Mutating a Nanobody Against a Cyanobacterial Protein

Target, a nitrile hydratase alpha/thiocyanate hydrolase gamma domain-containing protein from Cyanophyceae: MTQSNYEVEGAYEDKKESSFTRINLQKSRYIMTKRIYFYKLLLERLWSDEQFKNCFIADPKPILCEFGVQLPEFLKKIEVHEDKLNLRNYILPMKEQLERYNLEEQNLIIAQVIRRALADEAFKAKLLQNPKAGIKEATGEDLPEDLTICFYEGTPTVRHLVIPMNPNKQQLSDSQLEMVAGGIAFPILRQSQPYIFGLQQFSPT

Starting binder, a nanobody of 113 residues: QVQLQESGGGLVQAGGSLRLSCAASGNTDSINAMGWYRQAPGKEREFVAAITTGGTAGYADSVKGRFTISRDNAKNTVYLQMNSLKPEDTAVYYCASQNQRYWGQGTQVTVSS

This is the structural model for those sequences.
């Protein structure tokens, strides 16, 4: 969670935090900035180096550690899922980690579906089994026939990451183009931002 | 690699009961939901029921109150208890993992009138 208003304003009151506390806050921001930078470098390399991407998908833990990600010792497995033209992967956060996510970062429609799934366990069971039917039930959205959607819910020992499509290489399939030309919008296909989704679960609180 | 194996299908008279089993083997650590589907001759495959590892279940309207899905996590096995069977329930029943990623081979259920 980003701590809003936790930034000590550069303001200049005598009752401000001690010099020691201010130095610790500055170190924390520095570490967070370095972490964000490393995550962007990781993603850029995943997009530009196919062999590196294949290694990351096969065994992500060593690479994540090299890029500054701190992994819990009890973690058995990290599964990496790659978005493609006709395949979208979404993470359904564990309830105890929900605050670490901005669900709208994946997609506004998906955020709505996830919130329902977290509030309604019977719906969650159906959604995990058949994502497209669950999305249609929750939102009424028509989805392209050639689109496959997968949801993944982690456990304390098995976690998930999603590599987003490179925004410079995103395009619509012929089926999707035909429906858009007919006036049908596909909000589900919009990608809000290019992050490796799921790294949020390893961020400090 | 996950393998799913259904069992328990057969012939039963209308009003009767059957219990289907789906045993999962292989790398099942990532599977948080399992489900049952069925396909009658000349029809599309349809959802029947799903269950999470936590035991929460969801059902198609056509089977609510008659079918019960359950699981034994120690055996990695999911069950479908089918009661008050009707000839319309005649189909091949398939077990599937979450996201419909892995499927069993199916087990025939035939309900005679």
């Amino acid at each position: 969670m980003t701590q809003s208003n936790y930034e000590v304003e550069g303001a200049y009151e005598d009752k401000k935090e001690s010099s020691f506390t201010r130095i610790n806050l500055q170190k924390s921001r520095y570490i967070m900035t370095k972490r964000i930078y490393f995550y962007k470098l990781l993603l850029e390399r995943l997009w530009s180096d196919e062999q590196f991407k294949n290694c990351f998908i096969a065994d992500p833990k060593p690479i994540l550690c090299e890029f500054g990600v701190q992994l819990p010792e009890f973690l058995k497995k990290i599964e990496v899922h790659e978005d493609k033209l006709n395949l979208r992967n979404y993470i359904l956060p564990m309830k105890e980690q929900l605050e670490r996510y901005n669900l709208e970062e994946q997609n506004l429609i998906i955020a709505q579906v996830i919130r329902r799934a977290l509030a309604d366990e019977a719906f969650k069971a159906k959604l995990l089994q058949n994502p497209k039917a669950g999305i249609k039930e929750a939102t009424g959205e028509d989805l392209p026939e050639d689109l496959t959607i997968c949801f993944y819910e982690g456990t304390p020992t098995v976690r998930h990451l999603v590599i987003p499509m490179n925004p410079n290489k995103q395009q619509l399939s012929d089926s999707q183009l035909e429906m858009v030309a007919g006036g049908i919008a596909f909000p589900i296909l919009r990608q809000s931002q290019p992050y490796i989704f799921g790294l949020q679960q390893f961020s400090p609180t | 690699q996950v393998q799913l194996q259904e069992s328990g299908g057969g012939l039963v008279q209308a009003g009767g009961s059957l219990r289907l089993s789906c045993a999962a083997s292989g790398n099942t650590d990532s599977i948080n939901a399992m489900g049952w589907y069925r396909q009658a001759p000349g029809k599309e495959r349809e959802f029947v029921a799903a269950i999470t590892t936590g035991g929460t279940a969801g059902y198609a309207d056509s089977v609510k109150g008659r079918f019960t899905i359950s699981r034994d996590n120690a055996k990695n096995t999911v069950y479908l208890q089918m009661n008050s069977l009707k000839p319309e329930d005649t189909a091949v029943y398939y077990c599937a993992s979450q996201n419909q990623r892995y499927w069993g081979q199916g087990t025939q259920v035939t309900v005679s009138s």

The site centers on a helical stretch of the target, from E121 to Q129, and a neighboring strand that includes C150 and F151. The nanobody's CDR2 lies against the helix, framework residues Y37 and F47 rest on target Q129 and K126, and CDR3 spans helix and strand. CDR1 touches the end of the helix and reaches target E79 and E153.

All structures and outcomes here come from computer prediction, not from an assay. Each design is compared with the parent sequence, the best one so far, from which it is made. Residues are numbered sequentially along each chain, without an antibody numbering scheme.

Design 1. The CDR2 mutation Y59R is expected to hurt binding. Y59 only grazes target K126, and the arginine that replaces it finds no lasting partner. Exchanging an aromatic ring for a positive charge near a lysine may be unfavorable, although so faint a contact says little about the cause.

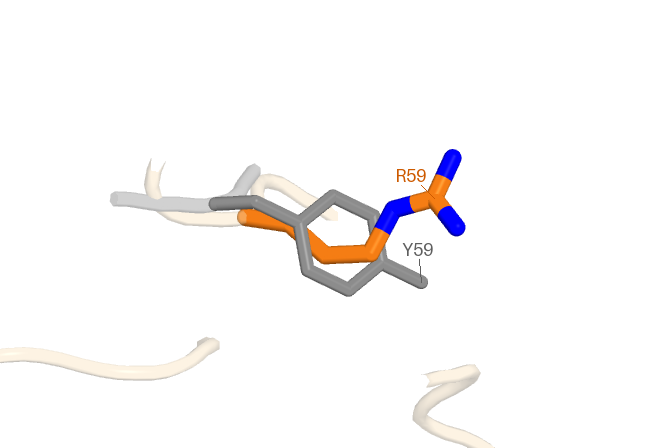
Close-up of Y59R, with no target residue near enough to be drawn; in all close-ups the old side chain is gray, the new one orange and target residues blue. Dashes in these pictures mark polar contacts in a single prediction; the description keeps to bonds found in a majority of the models.

Design 2. N99G, in CDR3, ranks far worse. N99 joins two parts of the site: its backbone hydrogen-bonds to the backbone of target L128 and Q129, while it also rests against C150 and bonds to the backbone of F151. With glycine here, the nanobody can no longer be placed reliably. Glycine could in principle keep the backbone bonds, so the likely losses are the side chain's hold on the strand and its restraint on the loop.

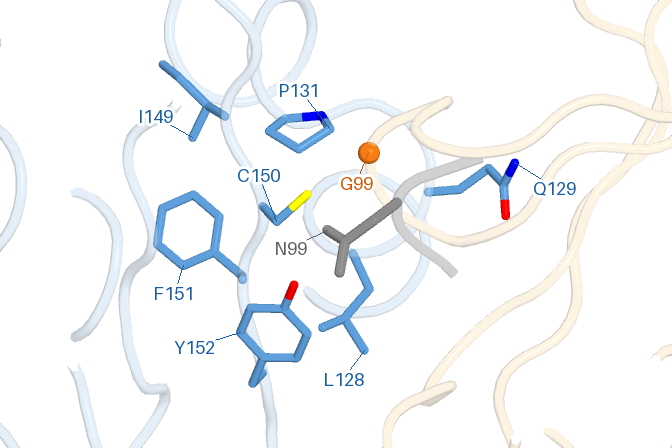
Close-up of N99G with target L128, Q129, P131 and I149 through Y152.

Design 3. Together, the CDR1 mutations D29S, A33T and M34I are predicted to destabilize the complex. In the parent sequence, A33 sits against target L128, while D29 and M34 merely brush V158 and Q129. A branched threonine may fit less well beside the leucine, but the new pose is uncertain and no mutation can be singled out.

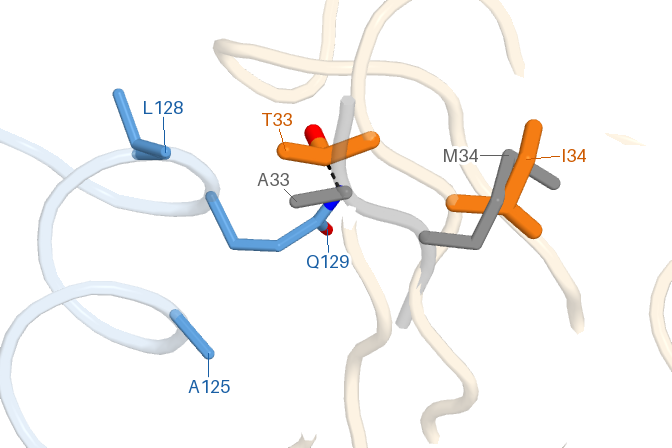
Close-up of A33T and M34I with target A125, L128 and Q129.

Design 4. With N27R and S30D in CDR1 and A57P in CDR2, the nanobody is predicted to bind much worse. S30 hydrogen-bonds to target E79, whereas N27 and A57 lie at the fringe, near target K77 and A122. The variant has no dependable pose. It changes two charges and constrains the CDR2 backbone all at once, so the cause remains open.

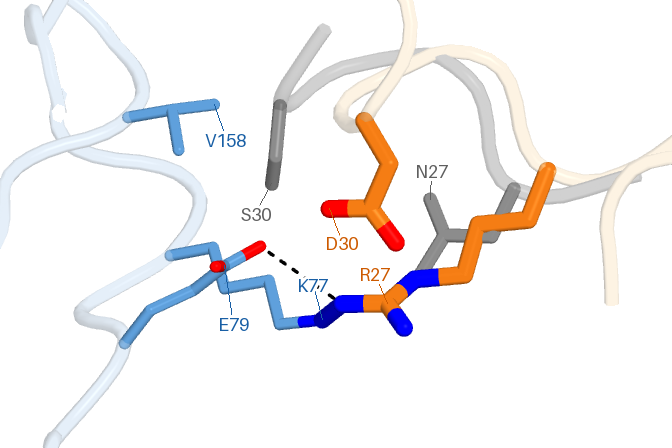
Close-up of S30D and N27R with target K77, E79 and V158.

Design 5. N32S and G35L in CDR1, combined with S97E in CDR3, rank far worse. N32 hydrogen-bonds to the backbone of target E153, and both G35 and S97 bond to target Q129 through their own backbones. Larger side chains at 35 and 97 could keep that glutamine from approaching the main chain, though the complex is too poorly defined to confirm this.

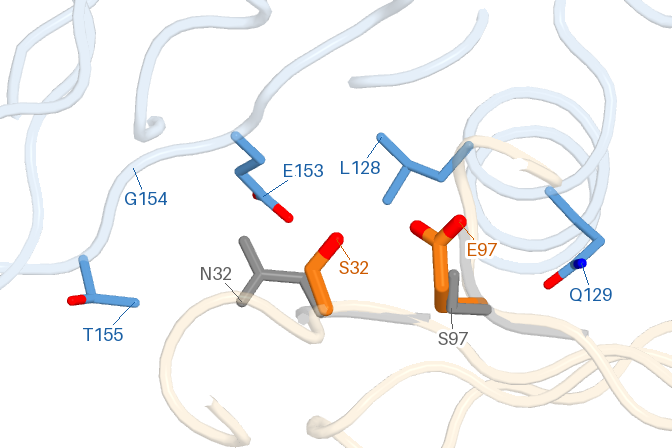
Close-up of N32S and S97E, with the variant laid onto the parent's pose, showing target L128, Q129, E153, G154 and T155.

Design 6. G35N alone is expected to hurt binding greatly, and it leaves the nanobody without a clear position on the target. Asparagine can form hydrogen bonds, but the parent's bond to target Q129 comes from the backbone of G35. Glycine probably serves by leaving room for the glutamine, an explanation that also fits the leucine in design 5.

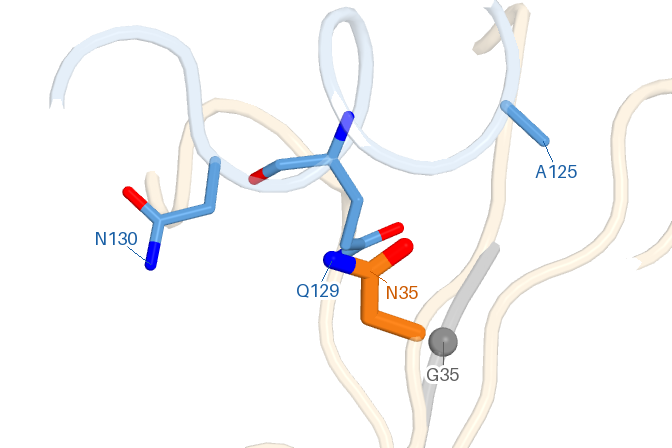
Close-up of G35N, with the variant laid onto the parent's pose, showing target A125, Q129 and N130.

Design 7. M34Q, G58Q and Q100T, one in each CDR, leave the ranking about the same. Q34 gains a backbone hydrogen bond to target Q129, and Q58 settles against K126, which glycine only skims. T100 trades the hydrogen bond to target N130 for packing against it and a bond between its backbone and that of Q129. Elsewhere, Q98 bonds to the backbone of target F151 and N99 meets P131, but S30 lets go of target E79 and F47 of K126. Gains and losses appear to cancel, and the parent sequence stays.

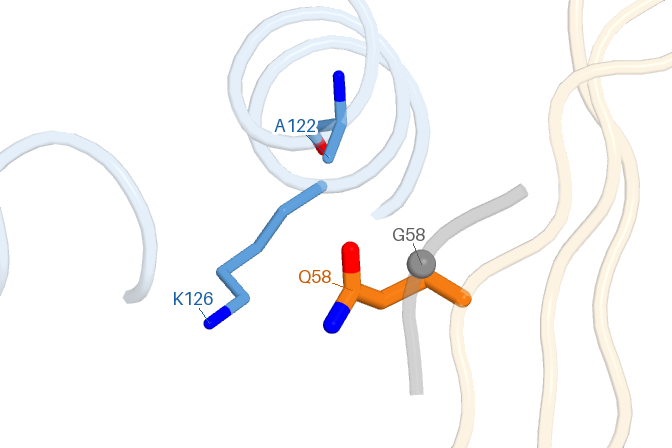
Close-up of G58Q with target A122 and K126.

Design 8. D29W and A33V in CDR1, with G58E in CDR2, are predicted to destabilize the complex severely. D29 and G58 make only glancing contacts, and A33 lies against target L128. All three replacements add bulk, and no convincing pose results. Valine branches next to the backbone like the threonine in design 3, which hints at a poor fit at 33, but neither is tested alone.

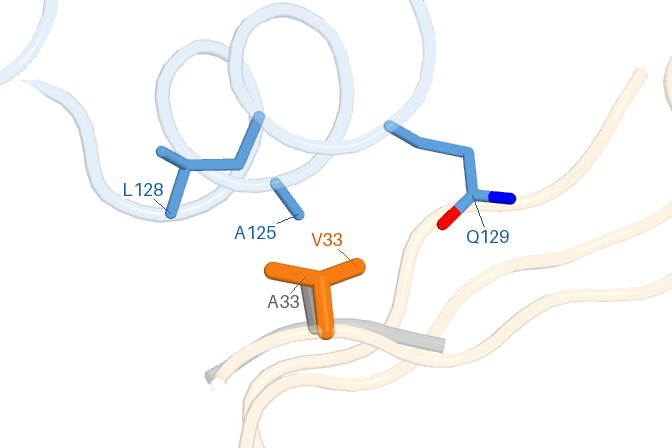
Close-up of A33V with target A125, L128 and Q129.

Design 9. The combination of A50Q and T52I in CDR2 with N99W in CDR3 ranks far worse. A50 and T52 both lie on target A125, and A50 also meets Q129. Small side chains facing an alanine let the two surfaces come close, so larger ones may push them apart. Tryptophan also removes the amide with which N99 reaches the target strand. The pose is too doubtful to separate these effects.

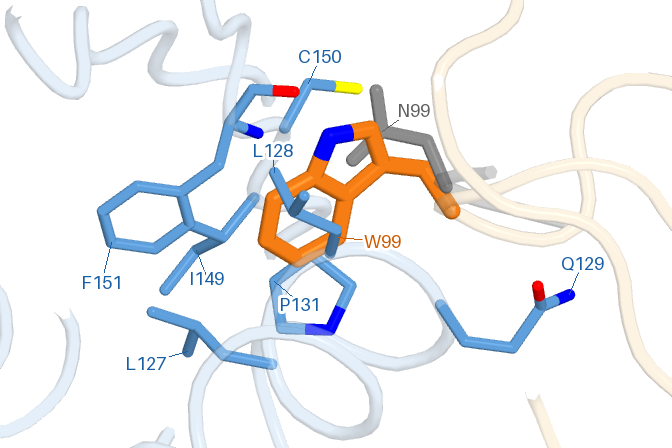
Close-up of N99W, with the variant laid onto the parent's pose, showing target L127 through Q129, P131 and I149 through F151.

Design 10. S30G in CDR1, plus A96Y and S97L in CDR3, is predicted to bind much worse, with no well-defined complex. Glycine lacks the hydroxyl that S30 offers to target E79. A96 and S97 bond to target Q129 through their backbones, and bulky side chains may crowd that approach or reshape the base of the loop.

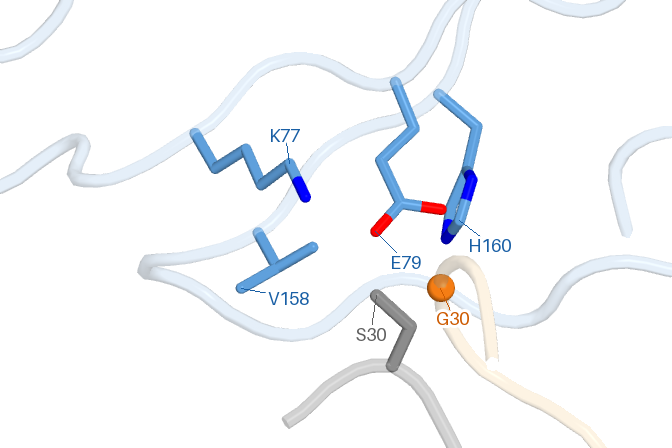
Close-up of S30G with target K77, E79, V158 and H160.

Design 11. S30R, A96S and N99L are together expected to hurt a great deal. Arginine might pair with target E79, and serine is a modest change beside target Q129, yet no credible pose emerges. Leucine is about the size of asparagine, but its side chain cannot hydrogen-bond to the backbone of target F151. That loss is a plausible contributor, shared with the glycine and tryptophan tried at 99.

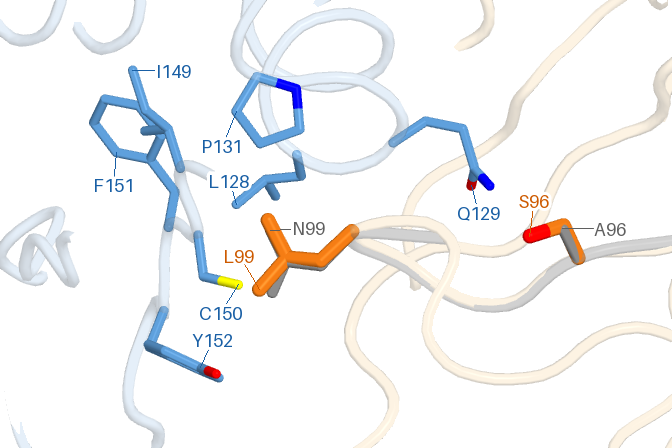
Close-up of N99L and A96S, with the variant laid onto the parent's pose, showing target L128, Q129, P131 and I149 through Y152.

Design 12. The CDR1 mutations S30D, N32P and A33P are predicted to stabilize the complex, and this design becomes the parent sequence. D30 hydrogen-bonds to target T157, replacing the serine's bond to E79. P32 gives up the bond to target E153 and has no stable contact, while P33 keeps the packing on L128 and adds a backbone bond to Q129. In CDR2, T52 now also meets target K124, and T53 bonds to E153 through both backbone and side chain. In CDR3, A96 and S97 lose their bonds to target Q129, and Q100 its bond to N130.

The adjacent prolines may stiffen CDR1 in a shape that suits the site, but the credit belongs to the set. S30D also appears in design 4, with the opposite outcome, which shows how little a combination reveals about one member.

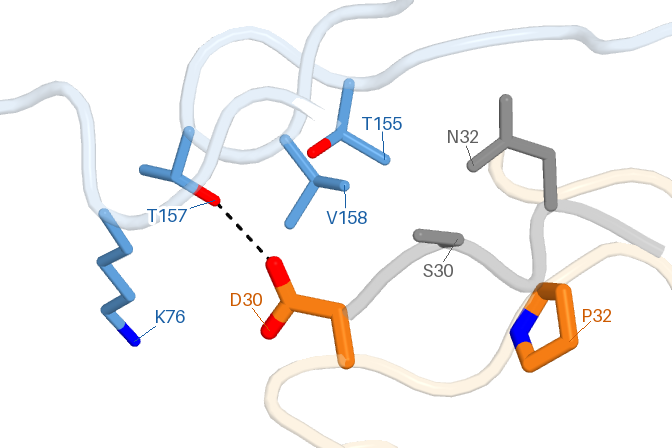
Close-up of S30D and N32P, with the old binder laid onto the new pose, showing target K76, T155, T157 and V158.

Design 13. D30G and G35A in CDR1, with A50F in CDR2, rank far worse than the new parent sequence, and the pose becomes unreliable. Glycine removes the carboxylate that bonds to target T157. Alanine adds a methyl group where G35 now only skirts target Q129, and phenylalanine puts a ring where A50 fits against target A125 and Q129. Any of these could be responsible.

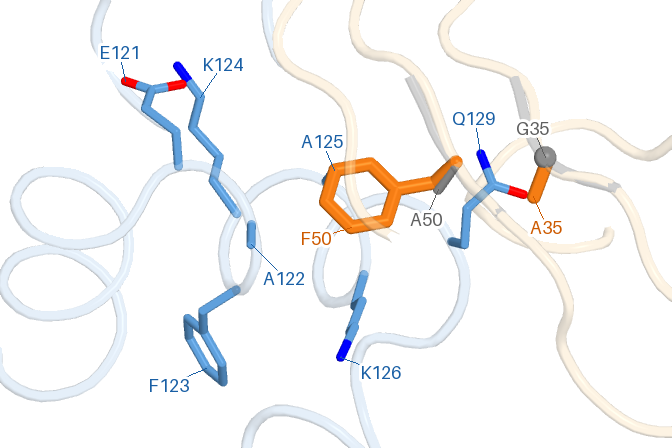
Close-up of A50F and G35A, with the variant laid onto the parent's pose, showing target E121 through K126 and Q129.

Design 14. With T52W in CDR2, the nanobody is predicted to bind much worse. T52 nestles against K124 and A125 on the target helix. The large indole ring probably cannot be accommodated there, and the variant finds no settled position.

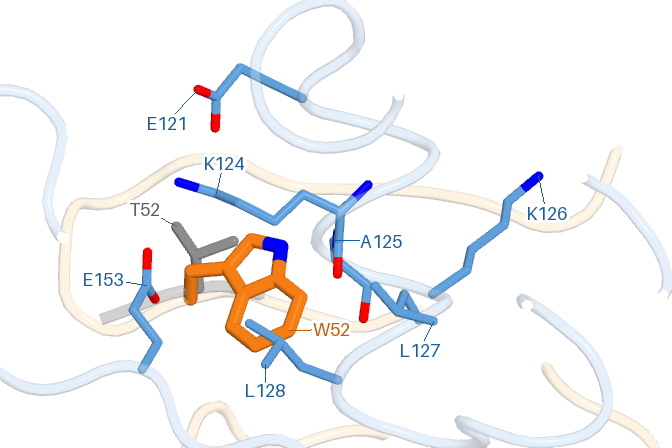
Close-up of T52W, with the variant laid onto the parent's pose, showing target E121, K124 through L128 and E153.

Design 15. T52N is predicted to destabilize the complex sharply, again leaving the pose in doubt. Asparagine is only a little larger than threonine, so bulk is unlikely to be the whole explanation at this position. Threonine's compact branch, bearing both a methyl and a hydroxyl, seems to suit target K124 and A125 in a way that neither an amide nor a ring does.

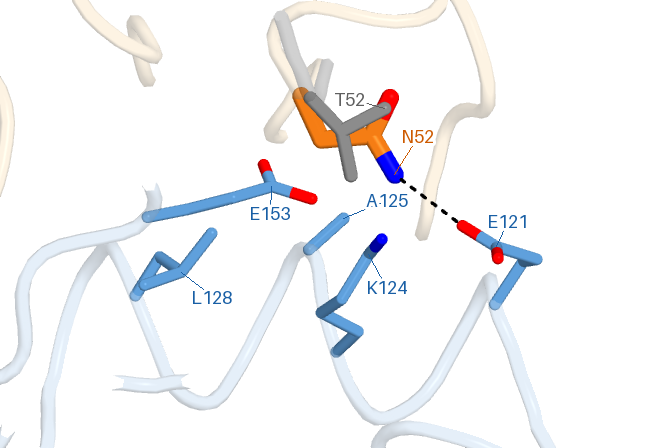
Close-up of T52N with target E121, K124, A125, L128 and E153.

Design 16. The CDR2 mutation T56K is expected to help, and it is carried forward. Like the threonine, K56 rests against target E121. A positive charge near this glutamate is a reasonable explanation, although the model shows packing and no salt bridge. Nearby, T53 gains packing on target E153, while P33 loses its backbone bond to Q129 and A50 its contact with the same residue.

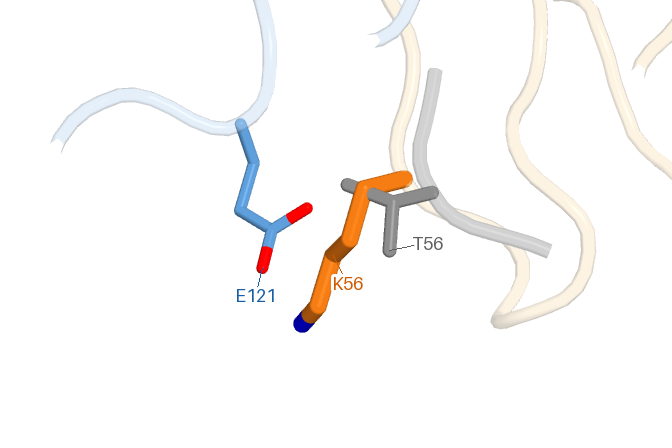
Close-up of T56K with target E121.

Design 16 is the best overall. It carries S30D, N32P, A33P and T56K, ranks far better than the starting nanobody, and has a confidently predicted interface.

Final sequence: QVQLQESGGGLVQAGGSLRLSCAASGNTDDIPPMGWYRQAPGKEREFVAAITTGGKAGYADSVKGRFTISRDNAKNTVYLQMNSLKPEDTAVYYCASQNQRYWGQGTQVTVSS

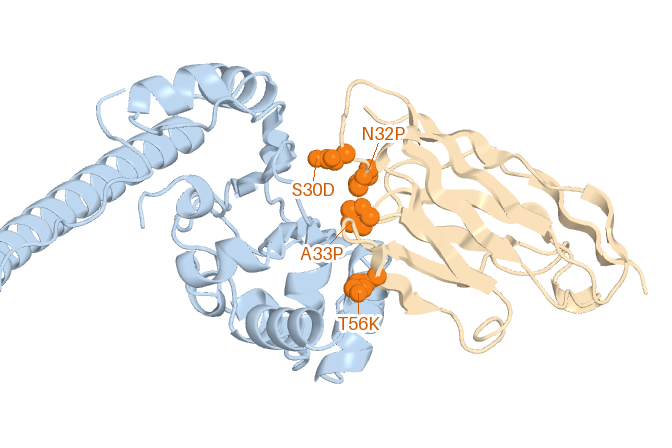
The whole final complex, with the target pale blue, the binder pale orange and the side chains that differ from the start shown as orange spheres.

Against this target, the predictions favor a close fit along the helix, supported by polar contacts to the strand and loops beside it. Single mutations give the firmest guidance. The binder does best with asparagine at 99, linking target L128 to C150 and F151; glycine at 35, near target Q129; threonine at 52, against target K124 and A125; and lysine at 56, beside target E121. Tyrosine is preferred to arginine at 59.

The remaining preferences rest on combined mutations and the final model. In CDR1, D30, P32 and P33 are favored as a group, with D30 bonding to target T155 and T157 and P33 lying on L128, while the unchanged D29 forms a salt bridge with target K76. The binder's small A50 fits over target A125, and its F47 rests on K126. Polar side chains complete the interface: T53 and Q98 hydrogen-bond to target E153, and Y37 and Q100 to target Q129.

The changes to avoid, by these predictions, are adding a side chain at 35, replacing T52 or N99, and, less certainly, adding bulk at 50, 96 or 97, close to the target helix.